Designing a minibinder against StrF

A phenylalanine on a loop of streptomycin biosynthesis protein StrF, from Synechococcales, marks this site, with histidines and acidic residues nearby. The binder is a 71-residue helical miniprotein. Every structure and every effect on binding described here is computed, not measured.

Target sequence: MGKILNTQQSSVFLVVATRQSARQFSRATLLGQSLRNFSPTLRPKLLLYPNNEGSSLQGLSTIYNLAIEKLPDQGIVAFVHDDLYLHDWHLNQRLEEALRYFDVVGLVGSVTADDDQPSWCFRLDPSLRPKRVEGQRASGYLNHHNPYQPELDVYGTTPHSCRLLDGVFLACRLSTLKNSGLRFDPQFDFHCYDSDFCRSAESLGLRIGTWPISCTHGSLGKFDNAWISQAQLWLRKWHPSSLDKPSAH

Starting binder: GFFSDAFKRLKSGEITPEQAIELLREEKEEVKREGEDIEVFNAQVQHFLARALIRRLITYEDYQEGMKVKQ

Computed backbone of the complex, before any changes:
Amino acid sequence: MGKILNTQQSSVFLVVATRQSARQFSRATLLGQSLRNFSPTLRPKLLLYPNNEGSSLQGLSTIYNLAIEKLPDQGIVAFVHDDLYLHDWHLNQRLEEALRYFDVVGLVGSVTADDDQPSWCFRLDPSLRPKRVEGQRASGYLNHHNPYQPELDVYGTTPHSCRLLDGVFLACRLSTLKNSGLRFDPQFDFHCYDSDFCRSAESLGLRIGTWPISCTHGSLGKFDNAWISQAQLWLRKWHPSSLDKPSAH
Amino acid sequence: GFFSDAFKRLKSGEITPEQAIELLREEKEEVKREGEDIEVFNAQVQHFLARALIRRLITYEDYQEGMKVKQ
Repeated sequence: MGKILNTQQSSVFLVVATRQSARQFSRATLLGQSLRNFSPTLRPKLLLYPNNEGSSLQGLSTIYNLAIEKLPDQGIVAFVHDDLYLHDWHLNQRLEEALRYFDVVGLVGSVTADDDQPSWCFRLDPSLRPKRVEGQRASGYLNHHNPYQPELDVYGTTPHSCRLLDGVFLACRLSTLKNSGLRFDPQFDFHCYDSDFCRSAESLGLRIGTWPISCTHGSLGKFDNAWISQAQLWLRKWHPSSLDKPSAH
Repeated sequence: GFFSDAFKRLKSGEITPEQAIELLREEKEEVKREGEDIEVFNAQVQHFLARALIRRLITYEDYQEGMKVKQ
């Protein structure tokens, strides 16, 4: 009993966690606002996890893994922050092109990174304070703040292979996730889940890189005690020896 | 706007990190006097400081001091 069913080109699924209600998402977030500008045939499909606050709060790794289990076996998934405004109406085409070269695609990242580096741009110094890494090549560009008067930051040449990516945007083929077993680690909630995902992908032999996709990021995260705590957890997993030797300087 | 102009001045070296933080403090007092949305302003301060830190325009110590403006 077989009919050839409609074999559509790969769909793009956006997985998004938000504090906002589902009703308010399209107006109250930059991502939601940008999706209103897509034509129905170009608009990515949305898997929204709303009301992520208070007693209902869940970490991004947990949410993203739930989404992977819910999504079909074929297509493209992008894990995207709700404050990323998408300018590129041909997102499907961009990701189809990118995913011929990389298995994990982001907008910004570090080409290289030390083994004890919990994010693409920061490490912990010996006093357990965030320190901007120096001397490493970055890749990507991203507009900041106002999508209607965007301010471009250029971090380096893109597309390019990377060791670590920023978690504002992470895209994969669903078949890659399901065939490789690549997942987010639930112990990371809102920080370092991205660098953990990249290190996990590296350990599975997957290719990681950036692609030029026009976006504006509205609000960068905080580099506070919550970040430090997650970075220490990350180091405990990936480079535990760096926690054993306090600085003499 | 205010944040765009302040960032350009910080990036060019026209103002120091300390001067940028003082501008943020002064603007918060103006936002309070005008009855404008404090939560929106604080989010913009966070974005400004994180962007400056990522671009190596300020130190982490400057970032921590600047973040007190949100308090």

Residues numbered up to 71 are the binder's; those above 100 are the target's. Each candidate is made from, and compared with, the reference: the best design so far, initially the starting binder.

1. What is the verdict on lysine in place of Glu36 with histidine in place of Gln46? Prediction: strongly detrimental. In the reference, Gln46 on the third helix hydrogen-bonds to the backbone of Leu220 and rests against Lys222, while Glu36, in a loop, has no lasting target contact. The candidate cannot be placed reliably, and this pair alone cannot show which edit is responsible.

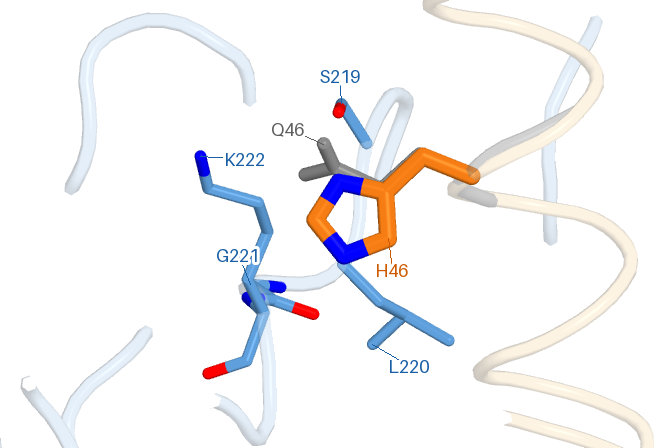
Histidine in place of Gln46, overlaid on the reference pose near Leu220 and Lys222, with the old side chain gray, the new one orange and target residues blue. Throughout, dashed lines are the polar contacts of just the one model drawn; the text goes by what most predictions agree on, which may be fewer bonds.

2. Does isoleucine in place of Ala43 with proline in place of Ile54 improve on the reference? Prediction: no, a long step backward. Ala43 has no regular partner, but Ile54 nestles among Trp120, Phe122, Tyr155 and Leu220, and its backbone hydrogen-bonds to Arg132. No dependable complex emerges. Proline may distort the third helix, though the edits are not separated.

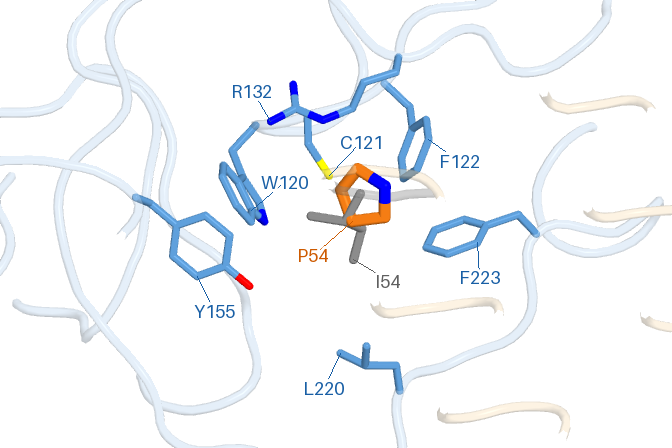
Proline in place of Ile54, overlaid on the reference pose by Trp120, Phe122 and Tyr155.

3. Is histidine in place of Gln46, alone, at least as good as the reference? Prediction: no, it falls far short. This edit suffices to leave the binder's placement uncertain. A rigid ring probably fits less well than flexible glutamine against the target loop at Leu220 and Lys222.

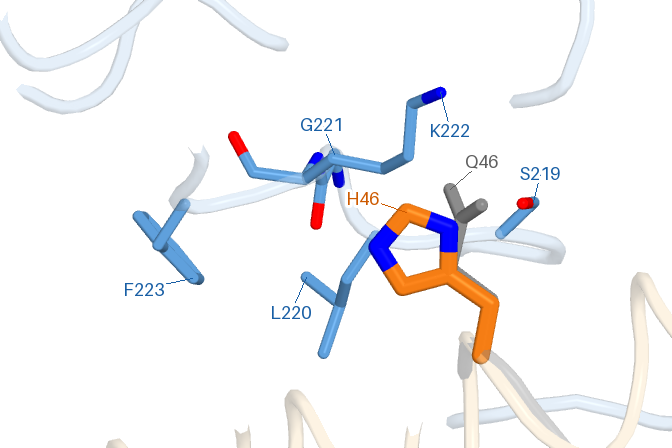
Histidine in place of Gln46, overlaid on the reference pose along Ser219 to Phe223.

4. How does lysine in place of Arg51 affect the bound state? Prediction: it is greatly destabilised. Arg51, on the third helix, lies against His144 and forms salt bridges with Glu151 and Asp153. Lysine keeps the charge, yet yields no trustworthy pose. This suggests that arginine's reach and flat, multiply hydrogen-bonding tip matter here.

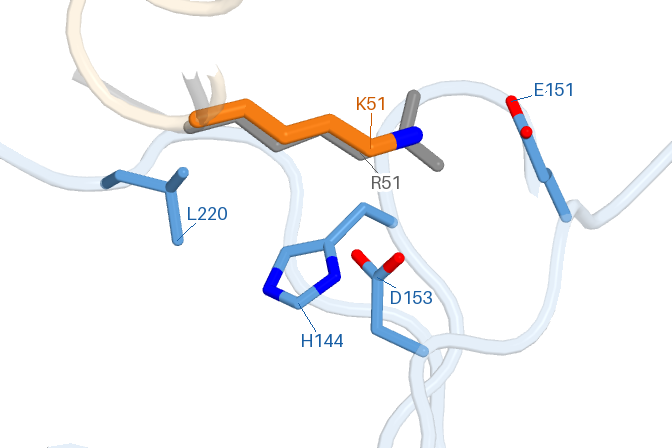
Lysine in place of Arg51, with His144, Glu151 and Asp153.

5. Which way does affinity move with tyrosine in place of both His47 and Ile54? Prediction: sharply downward. His47, on the third helix, hydrogen-bonds to His144 and to the backbone from Gly218 to Leu220, while Ile54 occupies the aromatic patch. The candidate finds no settled position. Either tyrosine could be too large for its surroundings.

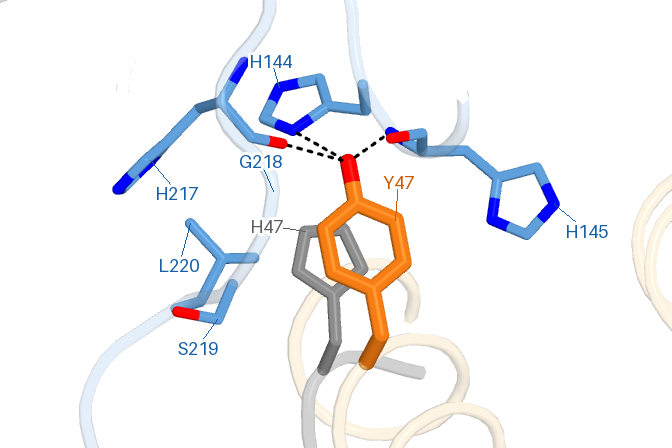
Tyrosine in place of His47, with His144, His145 and Gly218 to Leu220.

6. What is the verdict on tryptophan in place of Gln46 with alanine in place of Glu61? Prediction: highly detrimental. Gln46 lies along Leu220 and Lys222, whereas Glu61, on the fourth helix, only grazes Arg129. The resulting complex is uncertain. A second ring faring badly at position 46 fits the idea of limited room, but the alanine may contribute.

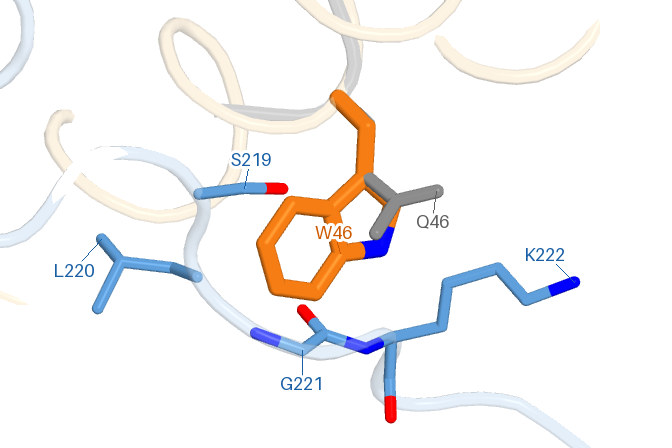
Tryptophan in place of Gln46, overlaid on the reference pose near Leu220 and Lys222.

7. Is threonine in place of Ser4 with lysine in place of Arg51 an improvement? Prediction: no, a major step backward. Ser4, on the first helix, hydrogen-bonds to Glu151, which also pairs with Arg51. No credible pose results. The lysine does this alone in candidate 4, so we learn only that threonine does not rescue it.

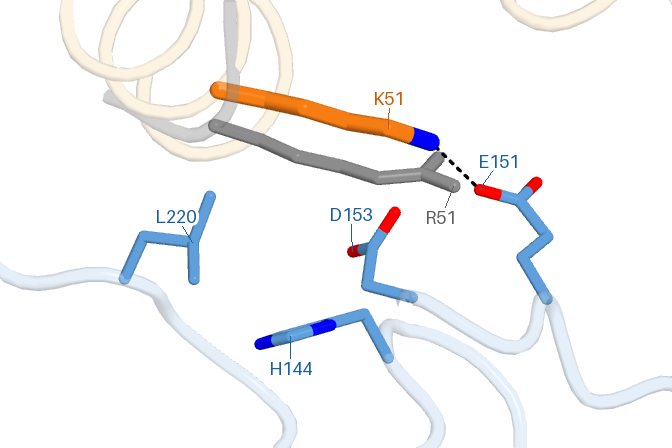
Lysine in place of Arg51, beside His144, Glu151, Asp153 and Leu220.

8. Does lysine in place of Glu61 match or beat the reference? Prediction: no, it falls well short. Although Glu61 merely brushes Arg129, reversing its charge leaves the binder without a reliable placement. Repulsion from that arginine is plausible, but so light a contact does not fully explain the size of the loss.

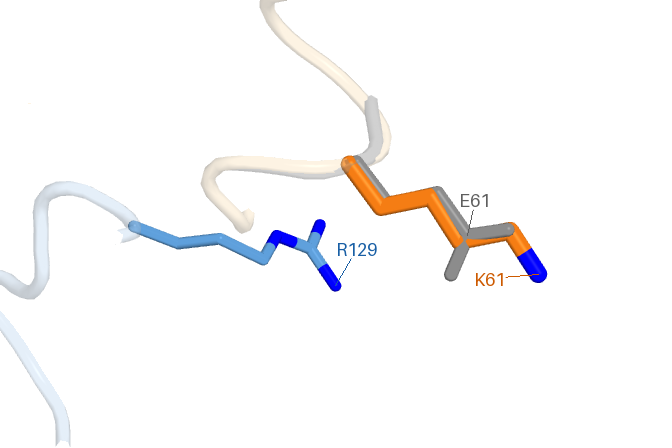
Lysine in place of Glu61, overlaid on the reference pose near Arg129.

9. What do lysine in place of Arg55 and isoleucine in place of Tyr63 do to the bound state? Prediction: it is severely destabilised. Arg55, late in the third helix, forms a salt bridge with Asp153. Tyr63, on the fourth, leans on Phe223 and hydrogen-bonds to its backbone. The candidate's pose is unresolved. Isoleucine lacks both ring and hydroxyl, a likely cost, though neither edit is tested alone.

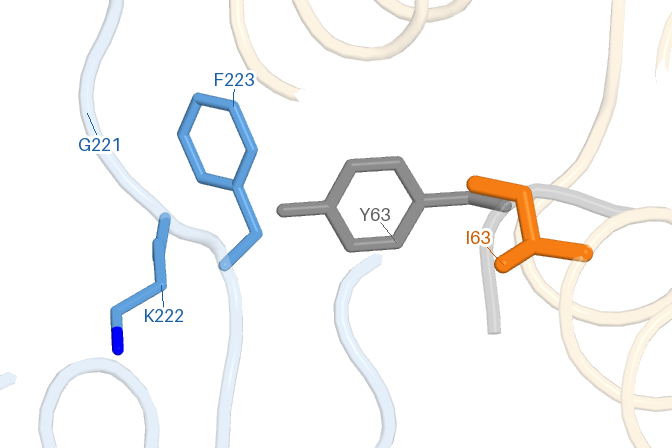
Isoleucine in place of Tyr63, overlaid on the reference pose by Lys222 and Phe223.

10. In which direction do arginine in place of Ala50 and valine in place of Ile54 shift affinity? Prediction: steeply downward. Ala50, on the third helix, tucks against Leu220 and Phe223, one turn from Ile54 in the aromatic patch. No convincing complex forms. A long, charged side chain seems ill suited to alanine's snug, nonpolar spot, but the pair does not isolate it.

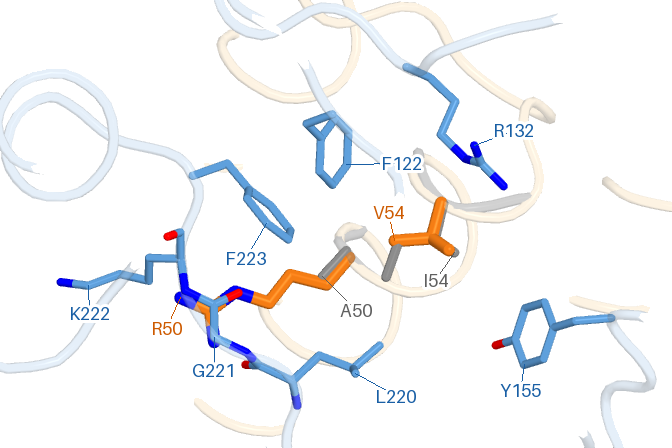
Arginine in place of Ala50 and valine in place of Ile54, overlaid on the reference pose near Phe122, Leu220 and Phe223.

11. What is the verdict on methionine in place of Gly1? Prediction: beneficial. Glycine at the binder's tip has no persistent target contact, and methionine only just reaches Gln149. The contacts do little to explain the gain. This candidate becomes the reference.

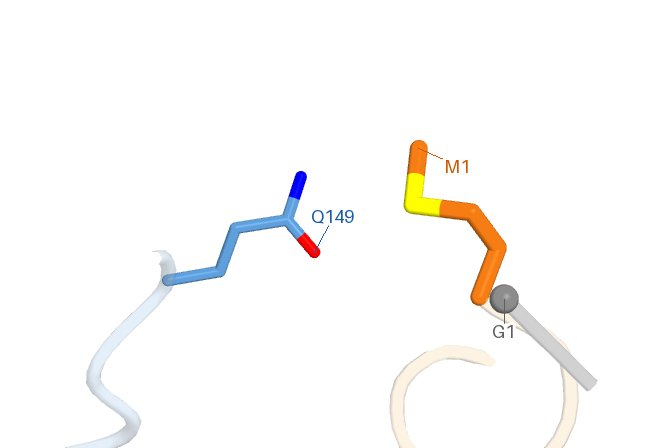
Methionine in place of Gly1, with Gln149.

12. Do valine in place of Ile54 and glycine in place of Arg56 improve on the reference? Prediction: yes, an improvement. In the current reference, Ile54 touches Trp120, Phe122, Leu220 and Phe223. Valine gives up Leu220, adds Cys121 and Tyr155, and keeps the backbone hydrogen bond to Arg132. Arg56, in the following loop, lies against Arg132 and Glu134; glycine scarcely meets Arg132. Elsewhere Arg51 gains contact with Leu220, while hydrogen bonds from Gln46 to Leu220 and from Gln64 to Arg129 disappear. Better nonpolar fit or relief of repulsion between arginines could explain the gain. Both edits carry forward, and valine's acceptance casts suspicion on Arg50 in candidate 10.

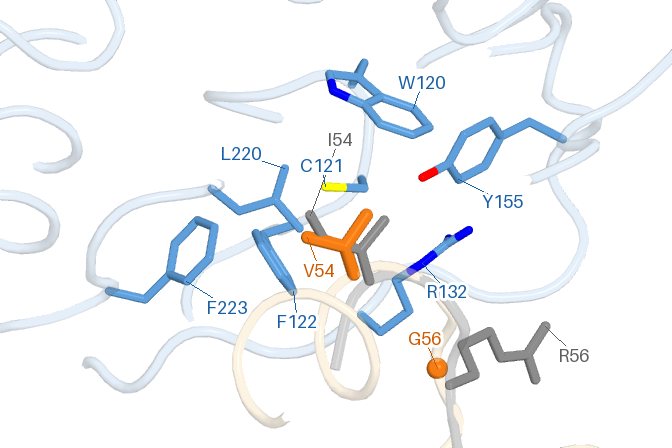
Valine in place of Ile54 and glycine in place of Arg56, with Trp120, Phe122, Arg132 and Tyr155.

13. With asparagine in place of Arg51 and glutamine in place of Met67, is the candidate at least the reference's equal? Prediction: no, it is far behind. Arg51 bridges Glu151 and Asp153 and touches His144 and Leu220; Met67, on the fourth helix, rests on Lys222. The binder's position becomes indeterminate. Short, neutral asparagine cannot form salt bridges, which fits a need for arginine, though the glutamine may also hurt.

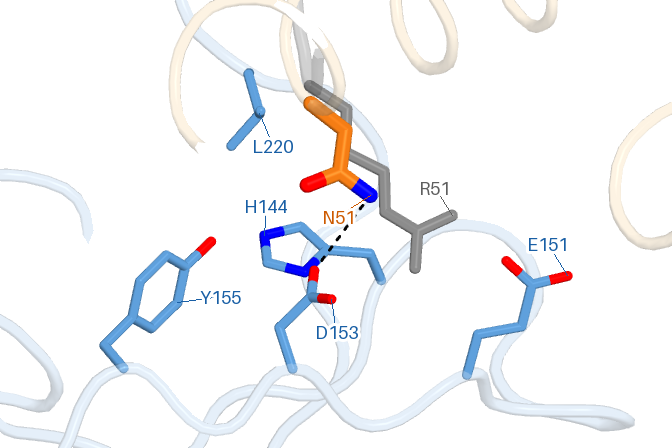
Asparagine in place of Arg51, with His144, Glu151 and Asp153.

14. How does the bound state respond to isoleucine in place of Ala50 with leucine in place of Gly56? Prediction: it is heavily destabilised. Ala50 sits against Leu220 and Phe223, and Gly56 hardly reaches Arg132. No reliable arrangement appears. Isoleucine may crowd the interface, or leucine may strain a loop that suits glycine.

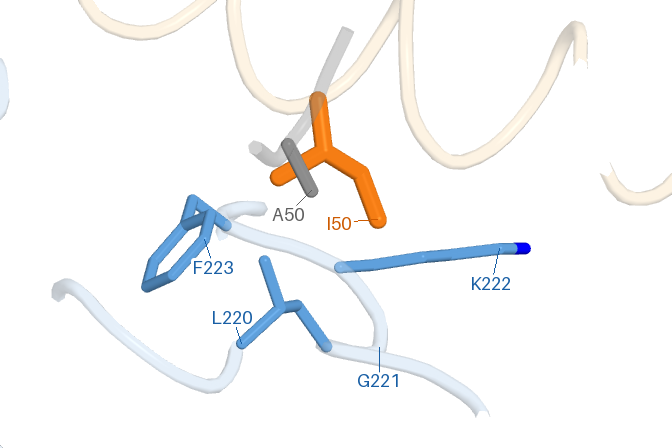
Isoleucine in place of Ala50, overlaid on the reference pose by Leu220 and Phe223.

15. Where does affinity go with valine in place of Ala50 and phenylalanine in place of Tyr63? Prediction: far downward. Both original residues touch Phe223, and the candidate has no well-defined pose. Valine adds branching in a tight spot, while phenylalanine lacks the hydroxyl for hydrogen-bonding to Phe223's backbone. Either could be responsible.

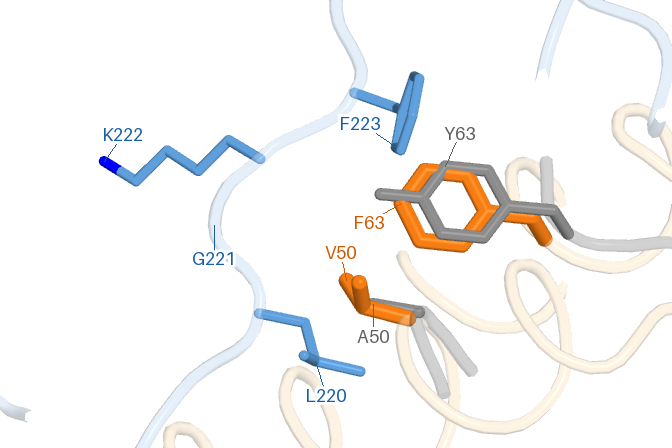
Valine in place of Ala50 and phenylalanine in place of Tyr63, with Leu220 and Phe223.

16. What is the verdict on lysine in place of Glu36 with glutamine in place of Arg55? Prediction: beneficial. Position 36 stays clear of the target. Gln55 replaces the salt bridge to Asp153 with a hydrogen bond, while His47 loses its packing against His144 and its hydrogen bond to Gly218's backbone. A neutral partner may suffice because Arg51 already pairs with Asp153, but the contacts do not clearly explain the gain or credit either edit. Both carry forward.

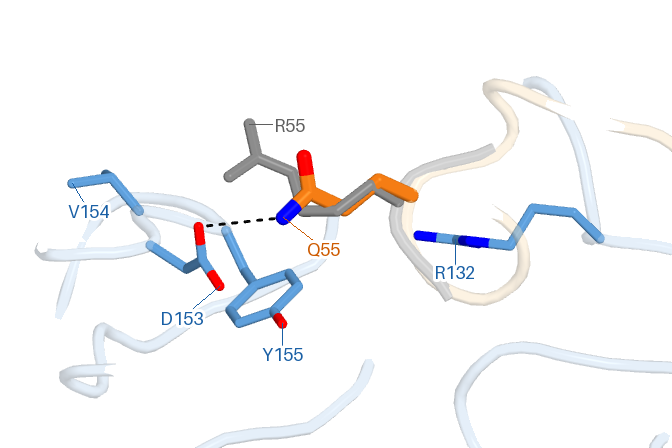
Glutamine in place of Arg55, with Arg132, Asp153 and Tyr155.

Candidate 16 is the best overall, predicted to be far better than the start, with a confidently modelled interface. It carries Met1, Lys36, Val54, Gln55 and Gly56.

Final binder: MFFSDAFKRLKSGEITPEQAIELLREEKEEVKREGKDIEVFNAQVQHFLARALVQGLITYEDYQEGMKVKQ

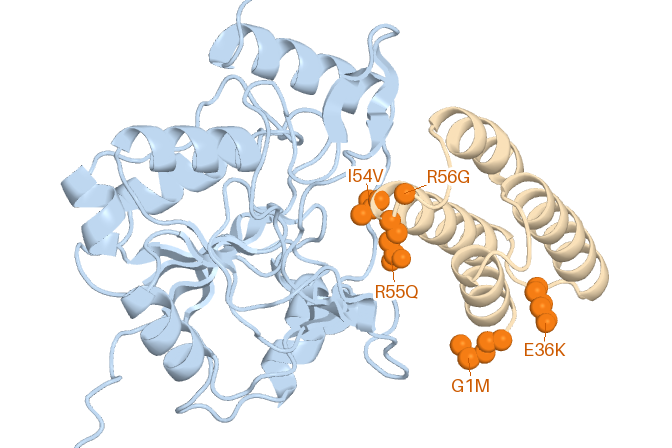
The final complex, with the target pale blue, the binder pale orange and side chains that differ from the start as orange spheres.

The predictions favor a binder whose third and fourth helices surround the target's Phe223. Small Ala50 and nonpolar Leu53 meet it, compact Val54 reaches the Trp120, Phe122 and Tyr155 patch, and Tyr60 and Tyr63 provide rings and hydrogen bonds to its backbone. Gln46 and Met67 rest against Lys222. On the polar side, they favor His47 hydrogen-bonded to His144, arginine at 51 paired with Asp153, neutral Gln55 beside it, Ser4 at Glu151, and acidic Glu61, which ends in a salt bridge with Arg129.

The clearest things to avoid, each predicted to be costly alone, are histidine at 46 and lysine at 51 or 61. Enlarging Ala50, putting proline or tyrosine at 54, and replacing His47 or Tyr63 also look unfavorable, though that evidence comes only from paired edits.